Scientist: How can an antibody grip a surface where greasy helical side chains lie beside acidic loops? The target is an actinomycete acyl carrier protein: MMSAQSTTRQGPPGPDPDDRTDAVTRAEAEARILGEVTELLREVIGEEYVVDMEITMATSFNQDLELESIEFVALADRLRGRYGEAVDFVGLLADMDVDQVINMRVGEVVHFIVDSLPTLAPAGSA

The starting Fv is: VH: QVQLVQSGAEVKKPGASVKVSCKASGYTFLLWFINWMRQAPGQGLEWMGWIMPLNGETKYADKFQGRVTFTLDTSISTAYMELSRLRSDDTAVYYCARSGIFLLNLDYWGQGTLVTVSS VL: DVVMTQSPLSLPVTLGQPASISCRSSQSLLHTERNNRLHWYLQKPGQSPQLLIYKASNRASGVPDRFSGSGSGTDFTLKISRVEAEDVGVYYCMQDITTVLTFGQGTKLEIK

Modelled complex:
């Protein structure tokens, strides 16, 4: 079973400065993963293609980035290398119909990665 | 090098079936559609449909729905097109070609397979 | 299905002269503001079709720069600036704005 758990942030800021054990929230995990996916995506398609483009959860691989299939394969390989074998993009795509694949957005990849990774203690751990 | 190699020419009688193979090499077979086209003598290109090897999804052109079946053997990177209840007007060269998951421009084509249907 | 209409269907051209082939679609082929889902193929005598132009204006690898594509929406043009003997064959436009692919009828280019 994939460990797809969101980590709820514990103890929003109260006045206690020692409250440093906040769990990673789903939103924080998504933001971190989006940044990492964006970094790899720029490497795959070339910085010059996307210099002025903000890549978001809503960015479409096909419509916005005009990503070609070979570039997506390269991205998938890099993401597997970064996050490990638990991140199986062939499995993700196998469950999608053609219209879903054609209209796939970066956010769907980000959600898949977050759902596939174990819950992380403190945010930003590198 | 991307390559699509099709099976050899076939001669069939009306009412029979034909199965044409298309063996792919030089790329990741699972992530590219295989499309089938045909071209009757002296006529234009006609799209018959596609199969997506990753999930086995197919789409058939309306004209061929019910007579054509696409299948795969992913262990040998091969796609198959079977056309049943053949008629003389099914005489044509049959082509496979690949297309990507985001852009279905048919960038590499097989050499074609002549299917002749005659009594 | 998207209907693709080519004009002319037969195009005799004098060697060294320009040629122009029109393709019109029954619906817009714009996927995005700059992404026209229109592709051109050349089938030389006795050969398989080969991709010539993709996304209306991008030359495929190895295609000479005398070939150019233009147009947007529903009206597209393939131009050959100076026809050579090796350009003889049938030219097809094709669309993938949907997952049901359709070709134009073909334009047979001949040297007269």
């Amino acid at each position: 079973m994939m460990s797809a758990q969101s980590t709820t942030r514990q103890g929003p800021p109260g006045p206690d400065p020692d409250d440093r054990t906040d769990a990673v929230t789903r939103a924080e995990a998504e933001a971190r993963i989006l940044g990492e996916v964006t970094e790899l995506l720029r490497e795959v398609i070339g910085e010059e293609y996307v210099v002025d483009m903000e890549i978001t959860m809503a960015t479409s691989f096909n419509q916005d980035l005009e990503l070609e299939s070979i570039e997506f394969v390269a991205l998938a390989d890099r993401l597997r290398g970064r996050y490990g074998e638990a991140v199986d993009f062939v499995g993700l795509l196998a469950d999608m119909d053609v219209d879903q694949v054609i209209n796939m957005r970066v956010g769907e990849v980000v959600h898949f990665i977050v759902d596939s990774l174990p819950t992380l203690a403190p945010a930003g751990s590198a | 090098q991307v390559q699509l190699v099709q099976s050899g020419a076939e001669v069939k009688k009306p009412g029979a079936s034909v199965k044409v193979s298309c063996k792919a090499s030089g790329y990741t077979f699972l992530l590219w559609f295989i499309n089938w086209m045909r071209q009757a003598p002296g006529q234009g290109l006609e799209w018959m449909g596609w199969i997506m090897p990753l999930n086995g999804e197919t789409k058939y052109a309306d004209k061929f729905q019910g007579r054509v079946t696409f299948t795969l053997d992913t262990s040998i990177s091969t796609a198959y097109m079977e056309l049943s209840r053949l008629r003389s007007d099914d005489t044509a060269v049959y082509y496979c070609a690949r297309s990507g998951i985001f852009l279905l421009n048919l960038d590499y084509w097989g050499q074609g397979t002549l299917v002749t249907v005659s009594s | 299905d998207v209907v693709m209409t080519q004009s002319p269907l037969s195009l005799p051209v004098t060697l060294g002269q320009p040629a122009s082939i029109s393709c019109r679609s029954s619906q817009s082929l714009l996927h995005t503001e700059r992404n026209n889902r229109l592709h051109w193929y050349l089938q030389k005598p006795g050969q398989s079709p080969q991709l010539l132009i993709y996304k209306a204006s991008n030359r495929a690898s190895g295609v000479p720069d005398r070939f150019s594509g233009s147009g947007s929406g529903t009206d597209f043009t393939l131009k050959i600036s100076r026809v050579e003997a090796e350009d003889v064959g049938v030219y097809y436009c094709m669309q993938d704005i949907t997952t049901v692919l359709t070709f134009g009828q073909g334009t047979k280019l001949e040297i007269k």

Colleague: It has to cover nonpolar atoms without stranding polar ones. Every structure and binding outcome here is computed, not measured. Numbering runs sequentially along each chain; H: and L: mark the binder's heavy and light chains, and unprefixed residues are the target's.

Scientist: Take H:Glu57→Ile, H:Gly100→Asn and L:His31→Thr together. The glutamate touches Asp97 and hydrogen-bonds to Val98's backbone, the glycine grazes Ser69, and the histidine rests on Asn62 and Gln63. Gain or loss?

Colleague: A predicted loss, with no reliable pose. Isoleucine cannot make that side-chain hydrogen bond, but any of the swaps could be responsible.

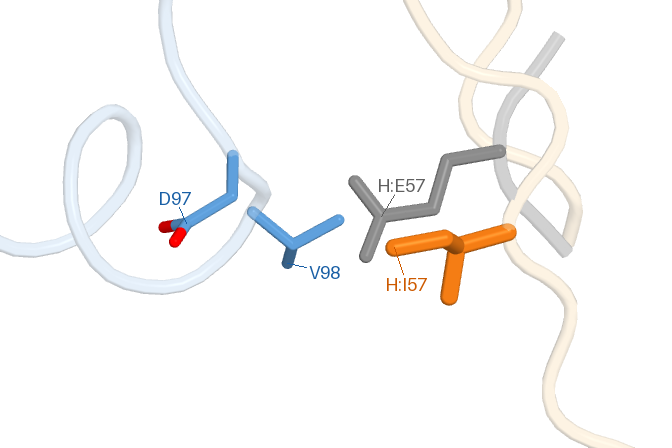
H:Glu57→Ile beside Asp97 and Val98, with the old side chain gray, the new orange and target residues blue. Here and below, any dashes link polar atoms that lie close in one sampled model; some don't hold up in repeat predictions, and the text doesn't count them.

Scientist: H:Asn55 hydrogen-bonds to Met96's backbone. Does the H:Asn55→Gly mutant bind more tightly or more loosely?

Colleague: Neither; predicted binding is about the same, so the start stays. Glycine makes no lasting contact, suggesting that bond is dispensable.

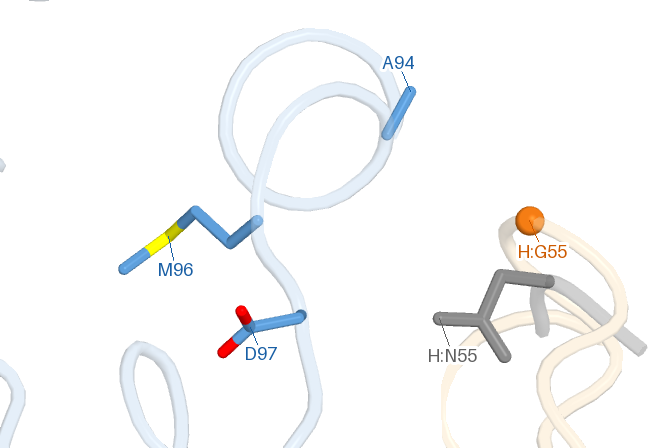
H:Asn55→Gly near Ala94, Met96 and Asp97.

Scientist: In CDR-H3, H:Ile101 lies against Phe72 and Val101, its backbone bonded to Ser69. True or false: H:Ile101→Thr costs binding.

Colleague: True, in the prediction. The mutant's placement is uncertain, but a smaller, polar side chain probably suits those hydrophobic neighbours poorly.

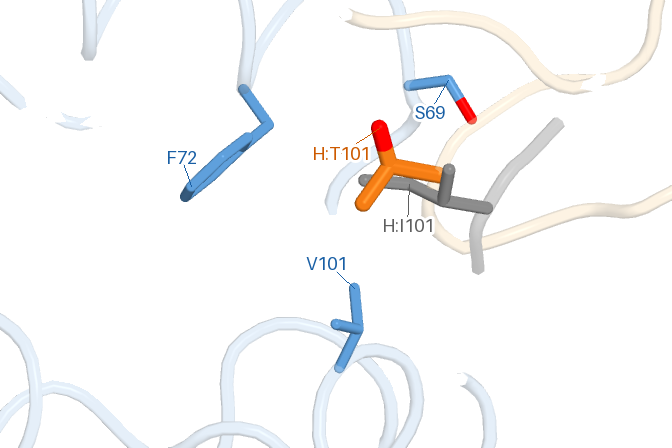
H:Ile101→Thr with Ser69, Phe72 and Val101.

Scientist: What does L:His31→Phe, at the CDR-L1 contact with Asn62 and Gln63, do to affinity?

Colleague: It raises predicted affinity, giving the best design so far. Phenylalanine touches the same residues, perhaps offering a flat face that sheds water more cheaply than histidine does.

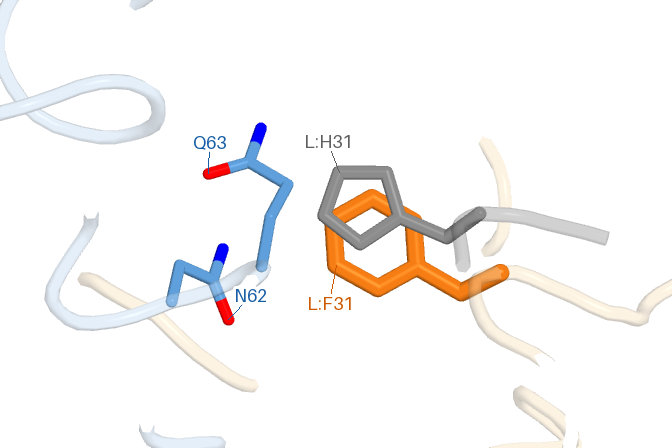
L:His31→Phe against Asn62 and Gln63.

Scientist: In that design, H:Phe102 sits among Phe61, Asn62, Leu67, Phe72 and Ile102, with a backbone bond to Ser69. Is H:Phe102→Ile a gain or a loss?

Colleague: A large computed loss. No convincing pose emerges; isoleucine, though greasy, probably cannot fill the space a broad ring does.

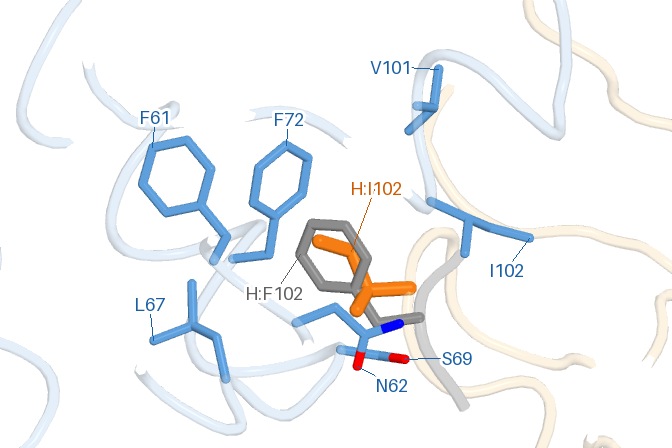
H:Phe102→Ile among Phe61, Asn62, Leu67, Phe72 and Ile102.

Scientist: L:Thr32 touches Gln63 and hydrogen-bonds to Glu66. Is L:Thr32→Asn tighter or looser than the best design so far?

Colleague: Looser, as modelled. Asparagine keeps Gln63, while Glu66 bonds to L:Asn35 instead, an exchange that apparently does not compensate.

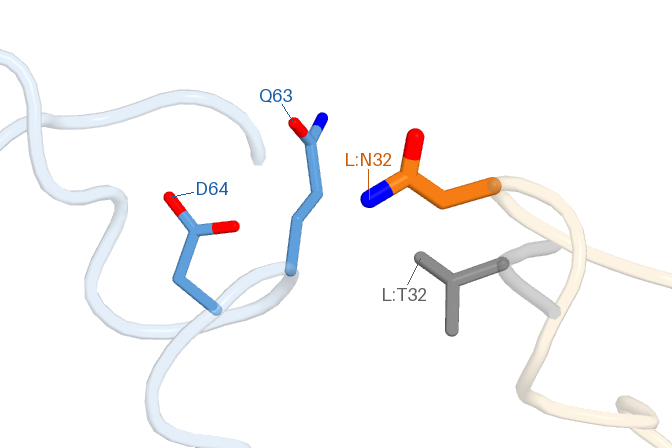
L:Thr32→Asn near Gln63 and Asp64, with the old binder laid onto the new pose.

Scientist: Now combine H:Trp32→Tyr, L:Phe31→Ser and L:Lys55→Tyr. The tryptophan covers Ser69, Ile70 and Val73, the phenylalanine covers Asn62 and Gln63, and the lysine brushes Glu66 and Glu68. True or false: binding suffers.

Colleague: True; predicted binding falls sharply, leaving no trustworthy pose. Losing the light-chain ring or a positive charge near the glutamates could matter, but the effects cannot be separated.

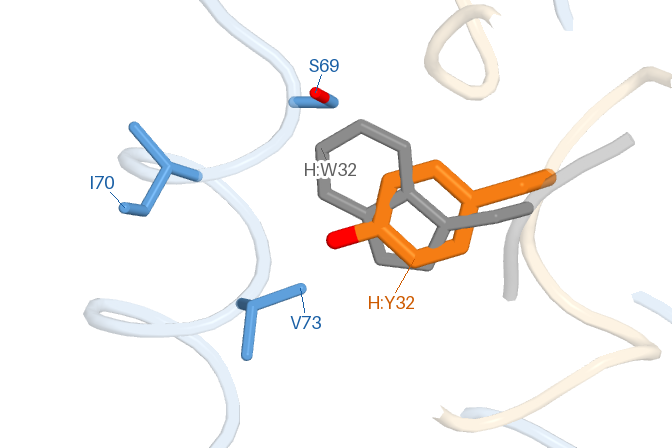
H:Trp32→Tyr beside Ser69, Ile70 and Val73.

Scientist: H:Leu103 only skims Ser69. What does H:Leu103→Tyr do to affinity?

Colleague: It leaves predicted affinity about level and is not kept. Tyrosine brushes Asn62, Glu66 and Leu67, while H:Phe102 loses Ile102. This position seems peripheral.

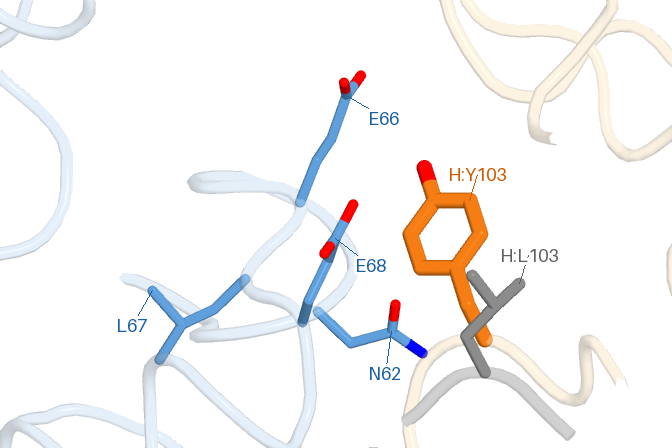
H:Leu103→Tyr near Asn62, Glu66, Leu67 and Glu68.

Scientist: H:Gly100 hardly reaches Ser69. Would H:Gly100→Ser alone be a gain or a loss?

Colleague: A predicted loss. Without a dependable pose, contacts don't explain it. The loop may need a backbone shape that glycine adopts most easily.

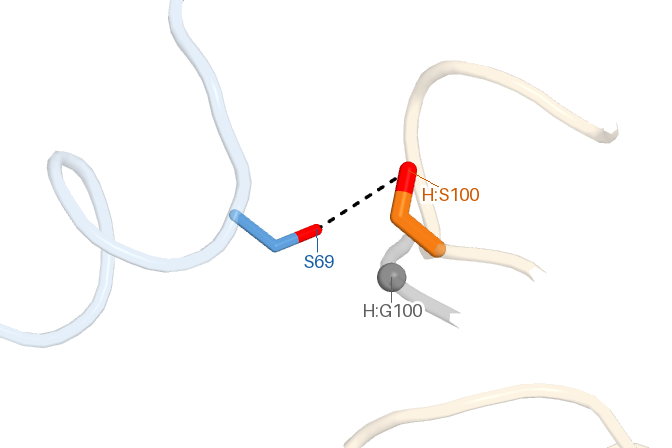
H:Gly100→Ser next to Ser69.

Scientist: Consider H:Phe33→Ser, H:Leu54→Met and H:Glu57→Ser. The phenylalanine and glutamate hold Val98, and the leucine meets Leu93 and Ala94. Tighter or looser?

Colleague: Far looser, by prediction, and the placement is unresolved. Stripping Val98 of its partners is a plausible cause, though methionine may contribute.

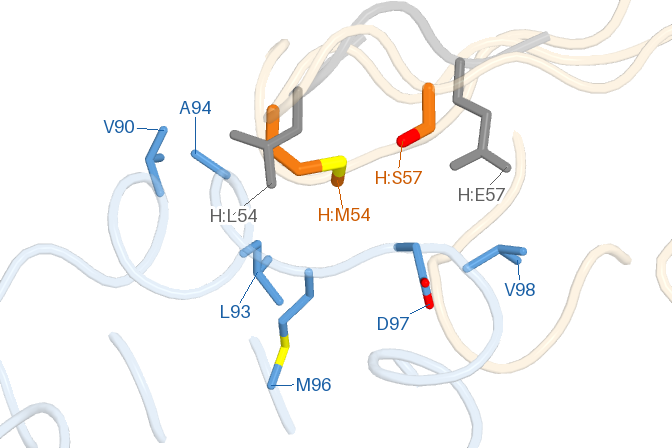
H:Leu54→Met and H:Glu57→Ser near Leu93, Ala94, Asp97 and Val98.

Scientist: True or false: H:Leu54→Val alone, shortening that CDR-H2 contact with Leu93 and Ala94, costs binding.

Colleague: False; predicted binding improves greatly, making this the best design so far. Valine keeps both contacts and adds Val90. H:Leu31 also reaches Val90 and H:Glu57 reaches Asp97, although H:Phe102 loses Ile102. A compact side chain may let this helix settle closer.

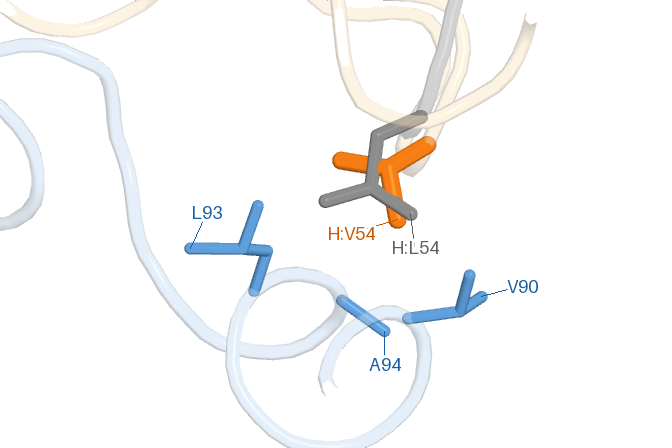
H:Leu54→Val against Val90, Leu93 and Ala94.

Scientist: H:Leu104 has no consistent target contact. What does H:Leu104→Met do to affinity?

Colleague: Computed affinity hardly moves, so leucine stays. Methionine just grazes Val98, probably too lightly to matter.

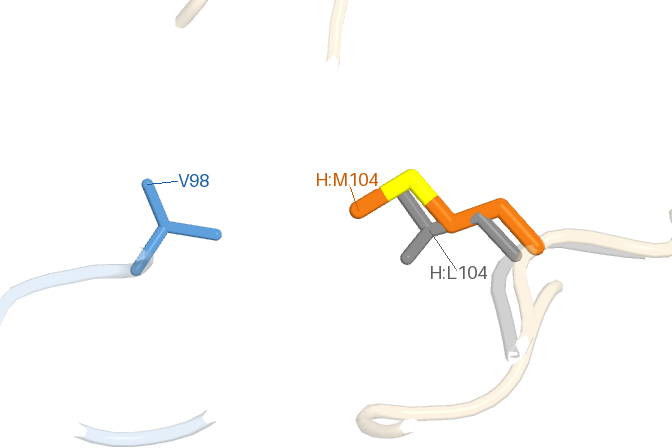
H:Leu104→Met near Val98.

Scientist: Take H:Val54→Thr, H:Gly100→Gln and L:Arg37→Gln. The valine touches Val90, Leu93 and Ala94, the glycine skims Ser69, and the arginine hydrogen-bonds to Asn62. Gain or loss?

Colleague: A large predicted loss. H:Gln100 meets Glu68 and hydrogen-bonds to Ser69, but H:Thr54 keeps only Leu93 and L:Gln37 lets go. H:Trp32 loses Ile70, H:Met52 loses Val98, and H:Ile101 loses Val101. The new polar bonds seemingly cannot repay these losses, though no single swap can be blamed.

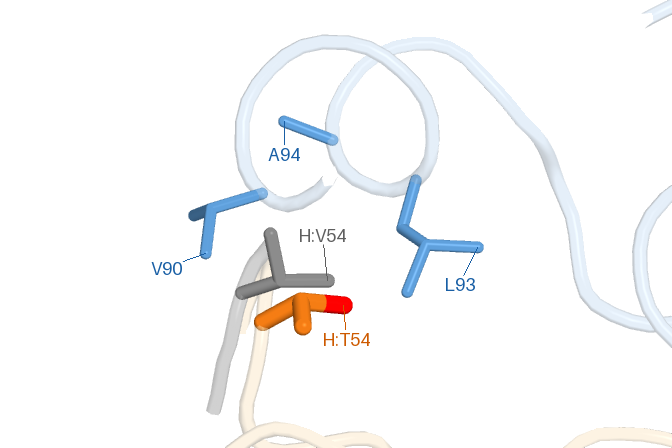
H:Val54→Thr against Val90, Leu93 and Ala94.

Scientist: What about H:Leu31→Phe, H:Trp32→Tyr and H:Met52→Leu? The leucine touches Val73 and Val90; the tryptophan, Ser69, Ile70 and Val73; the methionine, Val98 and Val101. Tighter or looser?

Colleague: Tighter, as modelled, so all three enter the best design so far. H:Phe31 spans Val73, Phe89, Val90 and Leu93, H:Tyr32 touches Ser69 and bonds to Ile70's backbone, and H:Leu52 keeps Val98. H:Thr28 gains Val73, and L:Lys55 moves its salt bridge from Glu68 to Glu66, while H:Val54 loses Ala94 and H:Phe102 its Ser69 bond. Wider hydrophobic coverage may explain the gain, but the credit belongs to the set.

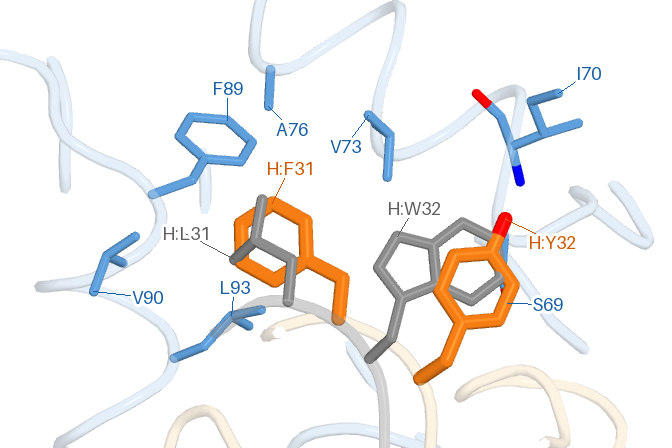
H:Leu31→Phe and H:Trp32→Tyr with Ser69, Ile70, Val73, Phe89, Val90 and Leu93.

Scientist: H:Leu52 now rests on Val98. True or false: H:Leu52→Asp costs binding.

Colleague: True, and the predicted loss is large. Aspartate makes no stable contact, probably because burying a charge against valine is costly. H:Thr28 loses Val73, H:Phe31 loses Val90 and H:Tyr32 loses its Ile70 bond. New contacts elsewhere with Ala94, Val101 and Ile102 apparently cannot compensate.

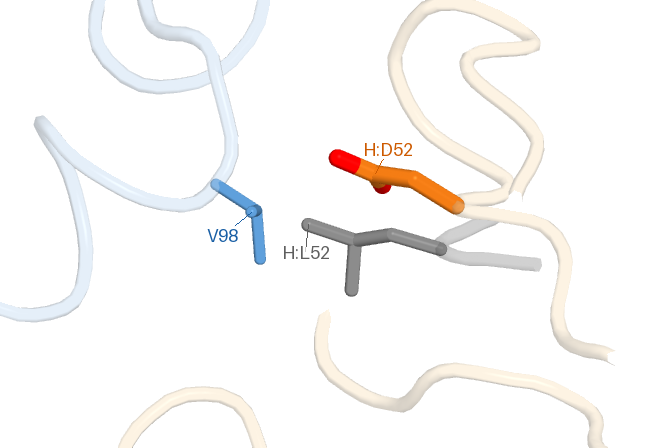
H:Leu52→Asp beside Val98.

Scientist: Which design ranks highest overall?

Colleague: The one carrying L:His31→Phe, H:Leu54→Val, H:Leu31→Phe, H:Trp32→Tyr and H:Met52→Leu. It has a confidently modelled interface and is predicted to bind far better than the start: VH: QVQLVQSGAEVKKPGASVKVSCKASGYTFLFYFINWMRQAPGQGLEWMGWILPVNGETKYADKFQGRVTFTLDTSISTAYMELSRLRSDDTAVYYCARSGIFLLNLDYWGQGTLVTVSS VL: DVVMTQSPLSLPVTLGQPASISCRSSQSLLFTERNNRLHWYLQKPGQSPQLLIYKASNRASGVPDRFSGSGSGTDFTLKISRVEAEDVGVYYCMQDITTVLTFGQGTKLEIK

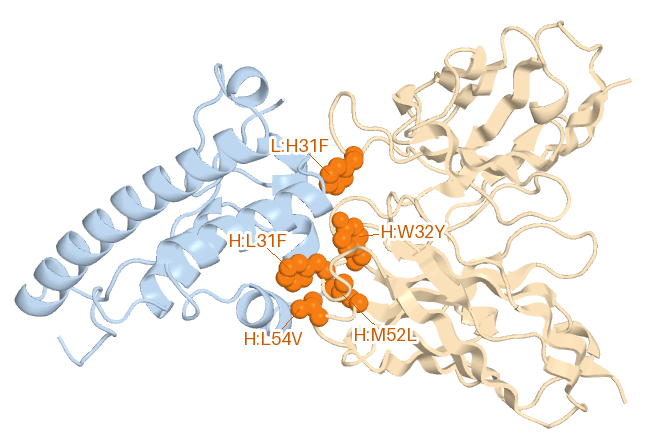
The final complex, with the target pale blue, the binder pale orange and side chains that differ from the start as orange spheres.

Scientist: So what does this target want from a binder?

Colleague: The predictions favor nonpolar side chains of particular shapes. Single swaps support a ring at H:102 and isoleucine at H:101 around Phe72, compact valine at H:54 against Val90 and Leu93, leucine at H:52 on Val98, and phenylalanine at L:31 over Asn62 and Gln63. They also favor keeping H:Gly100 and L:Thr32. Evidence for rings at H:31, H:32 and H:33, and for the polar partners H:Glu57, L:Arg37 and L:Lys55, is less direct, coming from contacts and combined swaps. H:55, H:103 and H:104 tolerate the changes tried. The predictions argue against charge at H:52, polarity at H:101, removing the ring at H:102, and trading hydrophobic contact for extra hydrogen bonds.